# An antibody Fv against a Pseudanabaena HEAT repeat protein

The target was a HEAT repeat domain-containing protein from an unclassified Pseudanabaena, possibly a single domain of it. Its site was mostly helical and rich in acidic side chains, interspersed with hydrophobic ones.

Target sequence: MNYSETLLKLCILGLKGDDPVVQQSAISNLGQLANTPYADSALEIILEVANSKKVTVRVQVASALRNFEDPRVESALVKLRNDSDYRVVAATLEWLT

Starting Fv: VH: QVQLVQSGAEVKKPGSSVKVSCKASGGTFGNPYVSWVRQAPGQGLEWMGWIDTRVGYTNYAQKFQGRVIITADESSNTAYMELNSLKSEDTAVYYCAKGGPYTTSRGRIRYTDYFEIWGQGTMVTVSS VL: DIVLTQTPLSLPVSLGDQASISCRSSQSLLYSNGDSYLHWYLQKPGQSPKLLIYKASNRASGVPDRFSGSGSGTDFTLKISRVEAEDLGVYFCSQALETRRTTFGAGTKLELK

The predicted pose of the binder on its target:
């Protein structure tokens, strides 16, 4: 069992809960897996929570997506740029955060 | 070359469950994503869900949410699809499928979103 | 979910004919690198589906050059320059652009007149 796989498993567990601070930390850590063989799984998991009702989670999703080189990032960012909350939109532009 | 070998045909009664296996032969899974697709007689292809076999993370099609359970056993290189509360319209051939690896321009290993390898299919018949 | 609409649903041909099959996506499948993430499969009678074309225009290993894919964004075409008997079957387009949630077109049955 390597560090990246262990981290991925911990992030999955953290996202099952309802604590937004734990969820944000999990999403940030998933973003750190972008340069590992687990990048595809990390990205899929981030995308699954991209429609969270919690603004802070959606902001963290927008931030973490920047780490990945994948066509799914572009389609997800289009949706997040049209988010109803200004803070989410700002996160997709990076120049405000 | 990895081959996906599925369990044999099954006949089931309405209200029961079926569990179809999909074993990687000639190696490990390689690509950790295993997807399940079904096809009712004379009908098109219908995606059911996927699993990351390394960590057990699953994603299900909305139509099957609550009835399908996809699992994996890394030690036996086998993925499973269980469909509960069977109805006659669940009569279909069930396939497992997976994509292949590729390397990005930055040297990272990724996996294709299209299916290069398909199991032989498992006929599940639901009848009284 | 992204919807793929195939036309025609049935395509009767004679051997040696050119055949053309259309797939339209409800949303763009284009990535900024110029790739469109639309794939084609052929399912011959009694067999599992097999990958034919990936990313709109790339032939899978072992696929004859009489098969060609084209299109970008939302509109895609599969062409067979000279239909042979082994080409008969059902053709499906597919995409999984979002979270690997694959969708398929309804299929186009290529069959003899």
């Amino acid at each position: 069992m390597n560090y990246s796989e262990t981290l991925l498993k911990l992030c999955i567990l953290g996202l099952k809960g309802d604590d937004p601070v734990v969820q944000q930390s999990a999403i940030s850590n998933l973003g750190q897996l972008a340069n590992t063989p687990y990048a595809d799984s990390a990205l899929e998991i981030i995308l699954e929570v991209a429609n969270s009702k919690k603004v802070t989670v959606r902001v963290q999703v927008a931030s973490a997506l920047r780490n990945f080189e994948d066509p799914r990032v572009e389609s997800a960012l289009v949706k997040l740029r049209n988010d109803s909350d200004y803070r989410v939109v700002a996160a997709t532009l990076e120049w405000l955060t | 070359q990895v081959q996906l070998v599925q369990s044999g045909a099954e006949v089931k009664k309405p209200g029961s469950s079926v569990k179809v296996s999909c074993k990687a032969s000639g190696g490990t899974f390689g690509n950790p994503y295993v997807s399940w697709v079904r096809q009712a007689p004379g009908q098109g292809l219908e995606w059911m869900g996927w699993i990351d076999t390394r960590v057990g993370y699953t994603n299900y099609a909305q139509k099957f949410q609550g009835r399908v359970i996809i699992t994996a056993d890394e030690s036996s290189n086998t993925a499973y699809m269980e469909l509960n509360s069977l109805k006659s319209e669940d009569t279909a051939v069930y396939y497992c499928a997976k994509g292949g690896p590729y390397t990005t321009s930055r040297g990272r290993i990724r996996y294709t979103d299209y299916f290069e390898i398909w199991g032989q299919g498992t006929m599940v018949t639901v009848s009284s | 979910d992204i919807v793929l609409t195939q036309t025609p649903l049935s395509l009767p041909v004679s051997l040696g004919d050119q055949a053309s099959i259309s797939c339209r996506s409800s949303q763009s499948l284009l990535y900024s690198n110029g790739d469109s993430y639309l794939h084609w499969y052929l399912q011959k009678p009694g067999q599992s589906p097999k990958l034919l074309i990936y990313k709109a225009s790339n032939r899978a290993s072992g696929v004859p050059d009489r098969f060609s894919g084209s299109g970008s964004g939302t509109d895609f075409t599969l062409k067979i320059s000279r239909v042979e008997a082994e080409d008969l079957g059902v053709y499906f387009c597919s995409q999984a652009l979002e979270t690997r949630r694959t969708t398929f077109g309804a299929g186009t049955k290529l069959e003899l007149k």

All structures, and the effects of all mutations, were computed rather than measured. Binder residues are marked HC (heavy chain) or LC (light chain) and numbered sequentially along each chain; unmarked residues belong to the target. Each variant was made from, and compared with, the best design so far, called the working design.

## The CDR3 loops and their neighbours

Mutating LC Thr99 to Gly would probably compromise binding. In CDR-L3, the threonine had rested against Leu47, whereas glycine only grazed Glu44 and Arg72. The salt bridge from LC Glu98 to Lys79 and a hydrogen bond from LC Ser32 to Glu74 also disappeared, suggesting a disturbance beyond the mutated position.

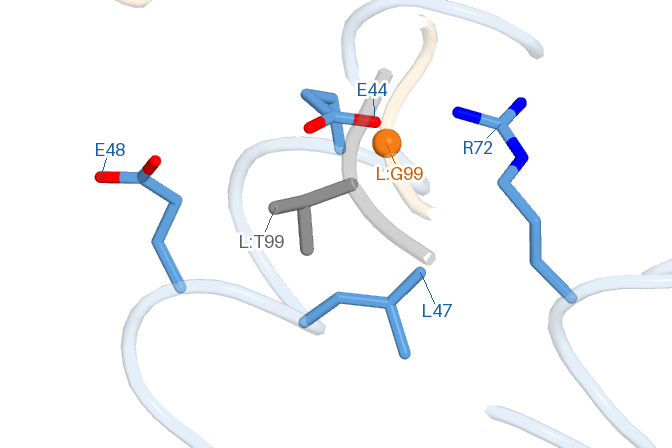
LC Thr99 to Gly near Glu44, Leu47, Glu48 and Arg72, with the old side chain gray, the new one orange and target residues blue. These views use one predicted model apiece and draw its polar contacts as dashes; only those that persist from model to model count as bonds in the text.

As a result of HC Tyr111 to Phe with LC Tyr37 to Phe, predicted affinity decreased. HC Phe111 kept both the packing and the backbone hydrogen bond to Asp40, but LC Phe37 lost the tyrosine's contact with Pro71. Several other heavy-chain contacts shifted, and neither missing hydroxyl could be blamed alone.

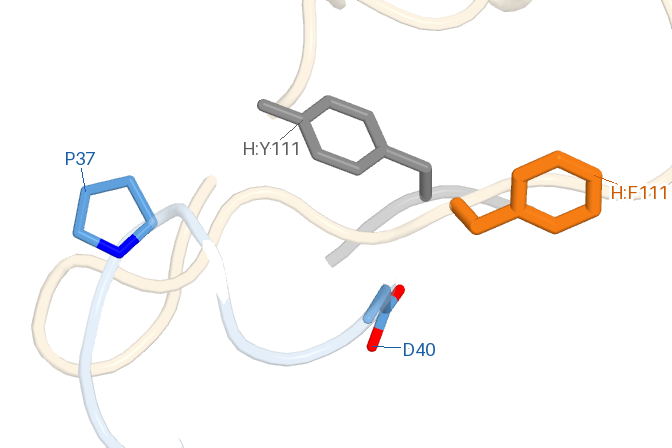
HC Tyr111 to Phe, with Pro37 and Asp40.

HC Arg106 to Gly appeared inconsequential for predicted binding. It removed a CDR-H3 salt bridge to Glu69 and left no lasting contact there. That bridge may have been worth little, as is common when water competes for exposed charges. The starting sequence remained the working design.

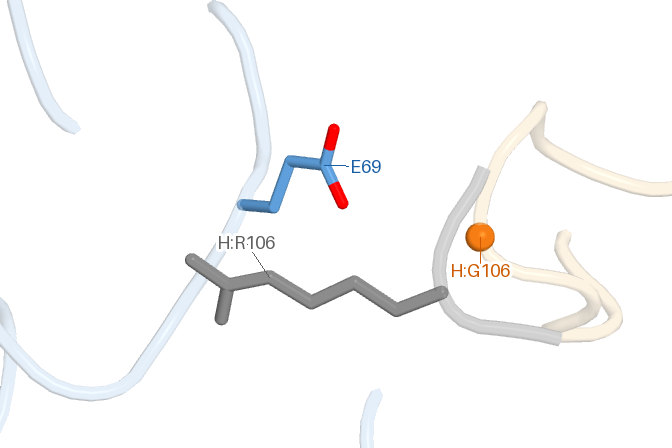
HC Arg106 to Gly, with Glu69.

For HC Asn59 to His with LC Arg100 to Lys, the model indicated essentially unaltered binding. The histidine preserved a hydrogen bond to Glu48 and added packing against it, while the lysine gave up the arginine's salt bridges to Asp40 and Glu44. A gain may have offset a loss. Neither mutation was kept.

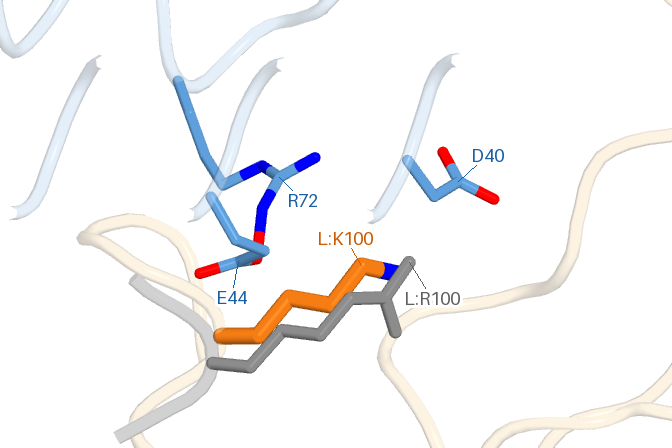
LC Arg100 to Lys, with Asp40, Glu44 and Arg72.

## CDR-H2 at Ile12 and Ile45

Following HC Tyr57 to Thr, predicted binding was reduced. The tyrosine had lain across Ile12, Ile45 and Glu48. The shorter threonine still met both isoleucines but no longer packed against Glu48, and HC Tyr33 lost a hydrogen bond to Ser41.

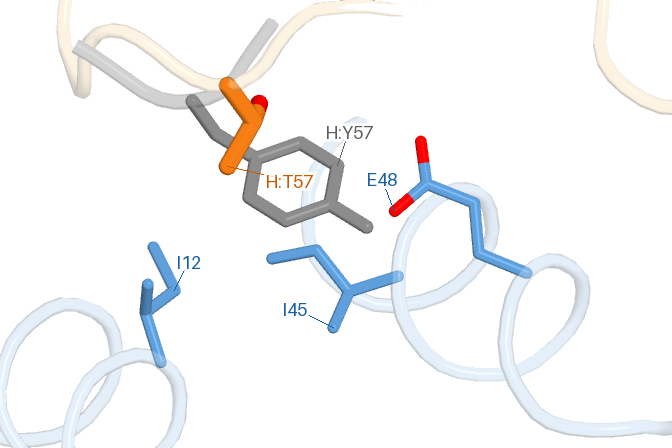
HC Tyr57 to Thr, with Ile12, Ile45 and Glu48.

The HC Tyr57 to Phe variant was likewise predicted to bind more weakly than the working design. Its ring covered the same residues, so local packing did not explain the drop, although the distant LC Tyr31 lost contact with Asp70 and Glu74. The tyrosine hydroxyl may have suited the polar edge beside Glu48.

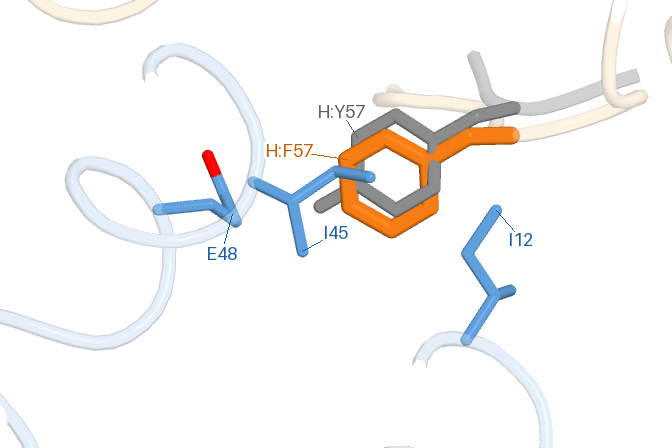
HC Tyr57 to Phe, with Ile12, Ile45 and Glu48.

## Around Glu44, Glu48 and Glu69

Mutating LC Thr99 to Ala would probably compromise binding severely. The complex could not be modelled reliably, so nothing could be said about what replaced the Leu47 contact, or why alanine fared so poorly.

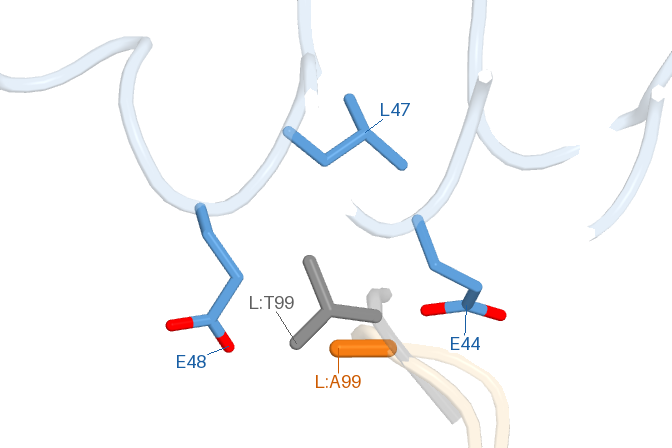
LC Thr99 to Ala, with Glu44, Leu47 and Glu48.

As a result of HC Arg106 to Ser with LC Thr99 to Asn, predicted affinity increased. The serine replaced the Glu69 salt bridge with a hydrogen bond. The asparagine only brushed Glu44, Leu47 and Glu48, so close packing on Leu47 was apparently dispensable. Elsewhere, LC Asn33 gained contact with Pro71 and LC Tyr31 with Arg72, while HC Tyr33 traded its bonds to Ser41 for a new one to Asp40. The credit could not be divided, and both mutations entered the working design.

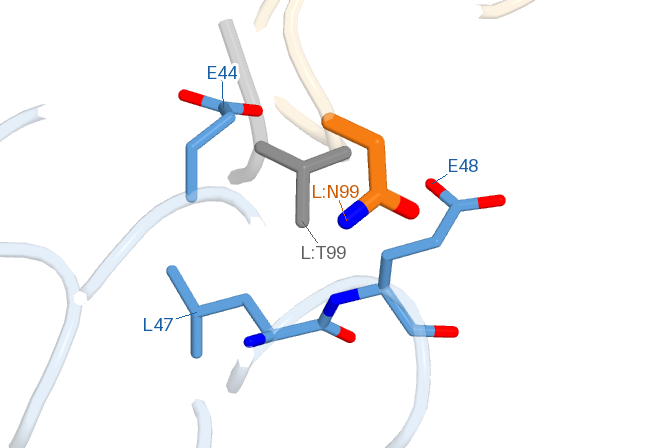
LC Thr99 to Asn, with Glu44, Leu47 and Glu48.

LC Arg100 to Lys, now on its own, appeared detrimental to predicted binding. Lysine still lay against Glu44 and near the like-charged Arg72, but formed neither salt bridge. Arginine's broad guanidinium group probably spanned Asp40 and Glu44 in a way that a single amine could not.

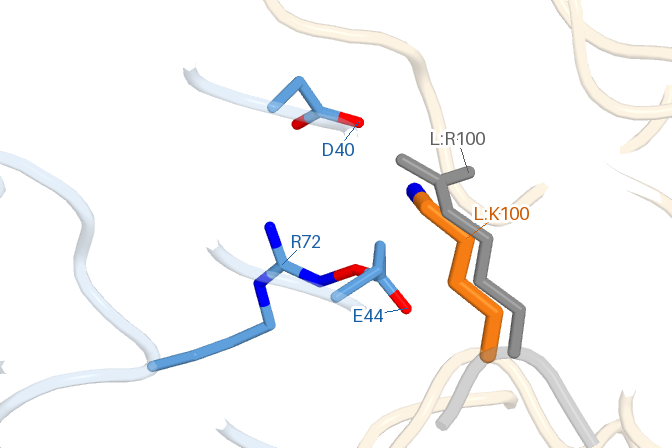
LC Arg100 to Lys, with Asp40, Glu44 and Arg72.

For HC Tyr57 to Asn with LC Asn99 to Ile, the model indicated greatly impaired binding. The isoleucine packed against Leu47 and Glu48, but HC Asn57 scarcely reached Ile12, Ile45 or Glu48. Losing the ring was a plausible cause, given the threonine result there, though the isoleucine may have contributed.

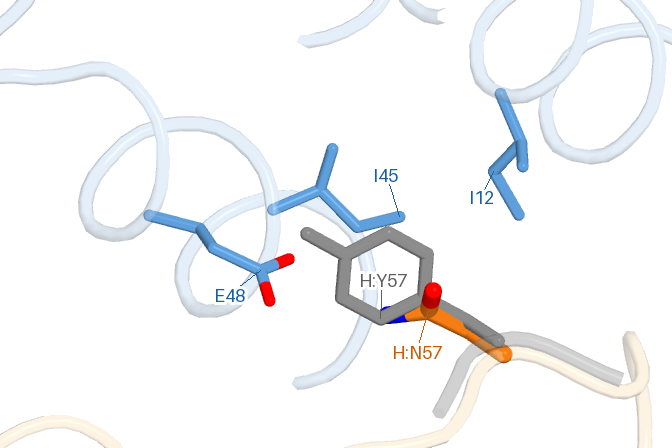
HC Tyr57 to Asn, with Ile12, Ile45 and Glu48.

Following HC Tyr57 to Arg, predicted binding was reduced. Arginine kept contact with both isoleucines and added a salt bridge to Glu48, while elsewhere HC Arg110 came close to the like-charged Arg72. An extra charge pair seemed a poor substitute for tyrosine's flat ring and hydroxyl.

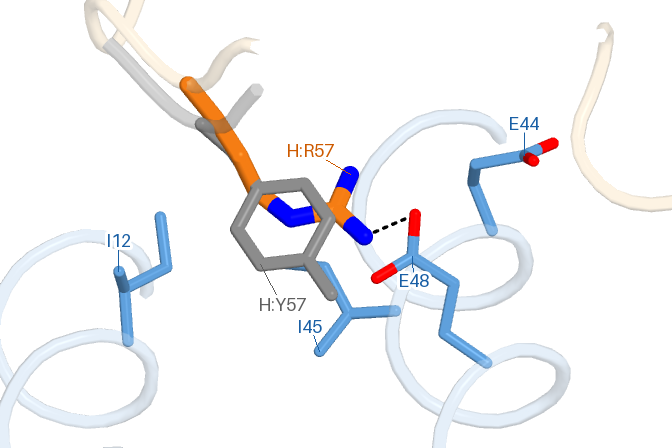
HC Tyr57 to Arg, with Ile12, Glu44, Ile45 and Glu48.

## CDR-L1 at Pro71

The variant combining LC Tyr31 to Asn and LC Asn99 to Ser was predicted to bind far more weakly than the working design. LC Asn31 touched Pro71 and hydrogen-bonded to its backbone, but lost the tyrosine's packing on Arg72 and Ser75. LC Asn33 also left Pro71. The serine, like its predecessor, made only glancing contacts. Either mutation could have been responsible.

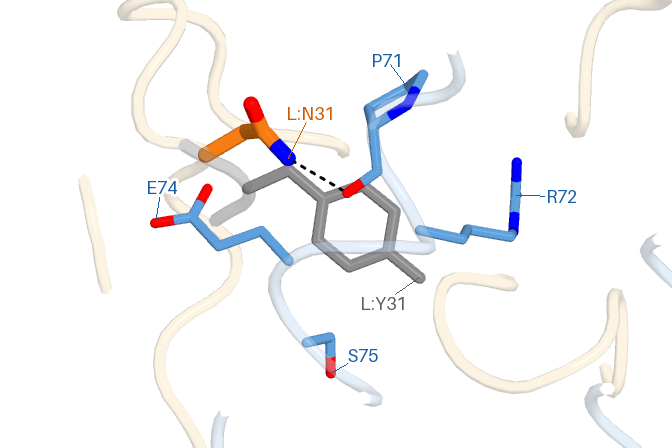
LC Tyr31 to Asn, with Pro71, Arg72, Glu74 and Ser75.

Mutating LC Tyr31 to Leu would probably improve binding. Leucine kept the packing on Pro71 and Arg72 and gave up Ser75. No new contact accounted for the gain, but a compact hydrophobic side chain may have fitted the proline ring better. It joined the working design.

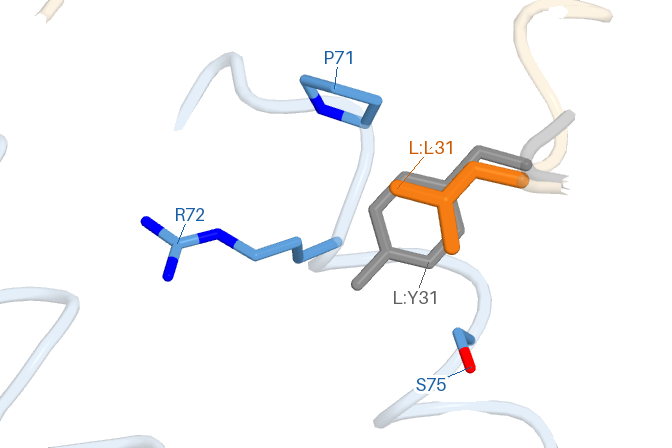
LC Tyr31 to Leu, with Pro71, Arg72 and Ser75.

## The target loops around Pro37 and Glu69

As a result of HC Arg54 to Thr with LC Arg100 to Thr, predicted affinity fell sharply, and no trustworthy arrangement of the complex emerged. HC Arg54 had packed on Tyr38 and hydrogen-bonded to Ser41 and the Pro37 backbone, while LC Arg100 had paired with Glu44. Threonine was presumably too short for these roles, but the separate costs were unknown.

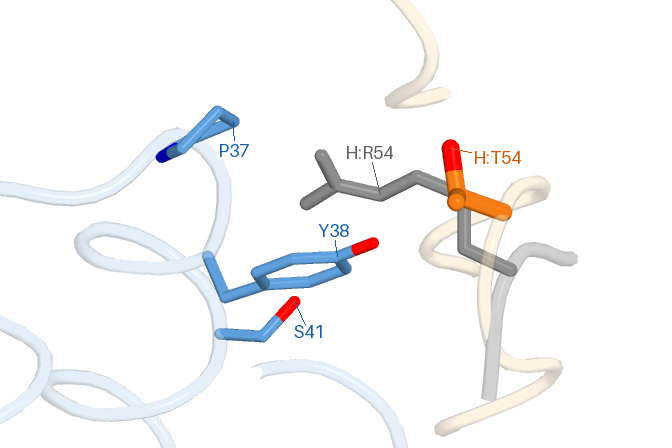
HC Arg54 to Thr, with Pro37, Tyr38 and Ser41.

HC Arg108 to Tyr with LC Leu31 to Tyr appeared detrimental to predicted binding. HC Tyr108 kept the hydrogen bond to Asn35 and added packing there. LC Tyr31 regained Ser75, while HC Tyr57 lost a hydrogen bond to Glu48. Reversing the favorable leucine mutation could have explained the drop, leaving the value of HC Tyr108 unresolved.

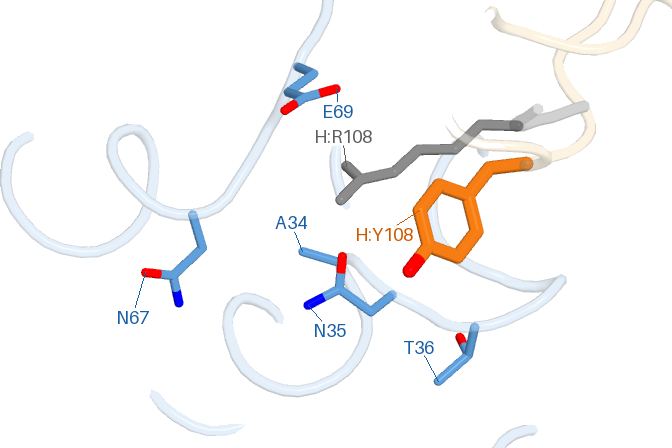
HC Arg108 to Tyr, with Ala34, Asn35, Thr36, Asn67 and Glu69.

For HC Arg110 to Tyr, the model indicated improved binding. The tyrosine gave up a salt bridge to Asp70, kept the hydrogen bond to the Glu69 backbone, and settled against Ala39, Asp40, Leu43, Phe68 and Asp70. HC Tyr102 and HC Thr104 gained hydrogen bonds to Asp70 and Glu69, respectively. Covering this partly hydrophobic patch probably outweighed the lost charge pair, and the mutation was kept.

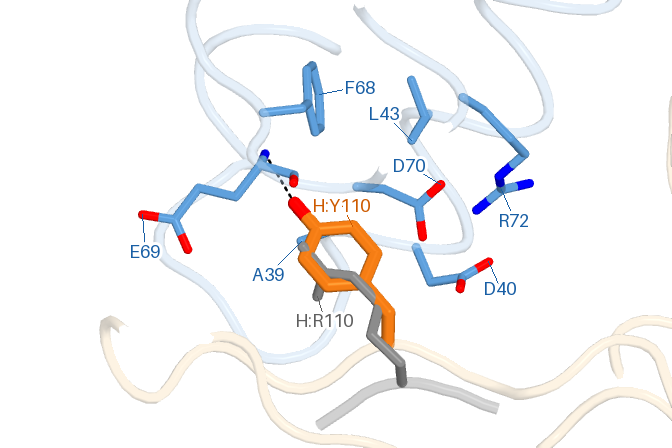
HC Arg110 to Tyr, with Ala39, Asp40, Leu43, Phe68, Glu69, Asp70 and Arg72.

## What the target wants

The best design carried HC Arg106 to Ser, HC Arg110 to Tyr, LC Tyr31 to Leu and LC Thr99 to Asn. It had a confidently modelled interface and was predicted to bind far better than the starting Fv.

Final sequence: VH: QVQLVQSGAEVKKPGSSVKVSCKASGGTFGNPYVSWVRQAPGQGLEWMGWIDTRVGYTNYAQKFQGRVIITADESSNTAYMELNSLKSEDTAVYYCAKGGPYTTSSGRIYYTDYFEIWGQGTMVTVSS VL: DIVLTQTPLSLPVSLGDQASISCRSSQSLLLSNGDSYLHWYLQKPGQSPKLLIYKASNRASGVPDRFSGSGSGTDFTLKISRVEAEDLGVYFCSQALENRRTTFGAGTKLELK

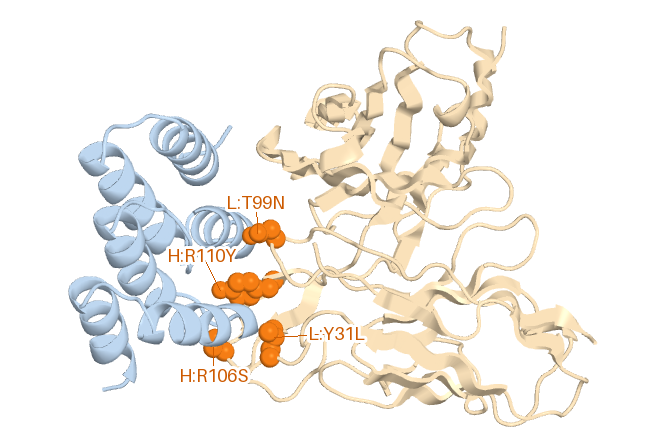
The final complex, with the target pale blue, the binder pale orange and side chains that differ from the start as orange spheres.

The predictions favored tyrosine at HC 57 over Ile12 and Ile45, tyrosine at HC 110 against Leu43 and Phe68, and leucine at LC 31 on Pro71. They also favored arginine at LC 100, bridging Asp40 and Glu44. Serine at HC 106 and asparagine at LC 99 were supported only as a pair.

HC Tyr33 and HC Tyr111 at Asp40, HC Trp50 at Glu44, HC Asp52 and HC Arg54 at Ser41, and LC Glu98 at Lys79 also carried the modelled interface, though none was mutated alone.

The predictions argued against glycine or alanine at LC 99, shortening both HC Arg54 and LC Arg100, and every replacement tried for HC Tyr57. Despite the acidic surface, they did not reward positive charge everywhere: neutral hydrogen-bonding side chains served well at Glu69 and Asp70, alongside close packing on the hydrophobic patches.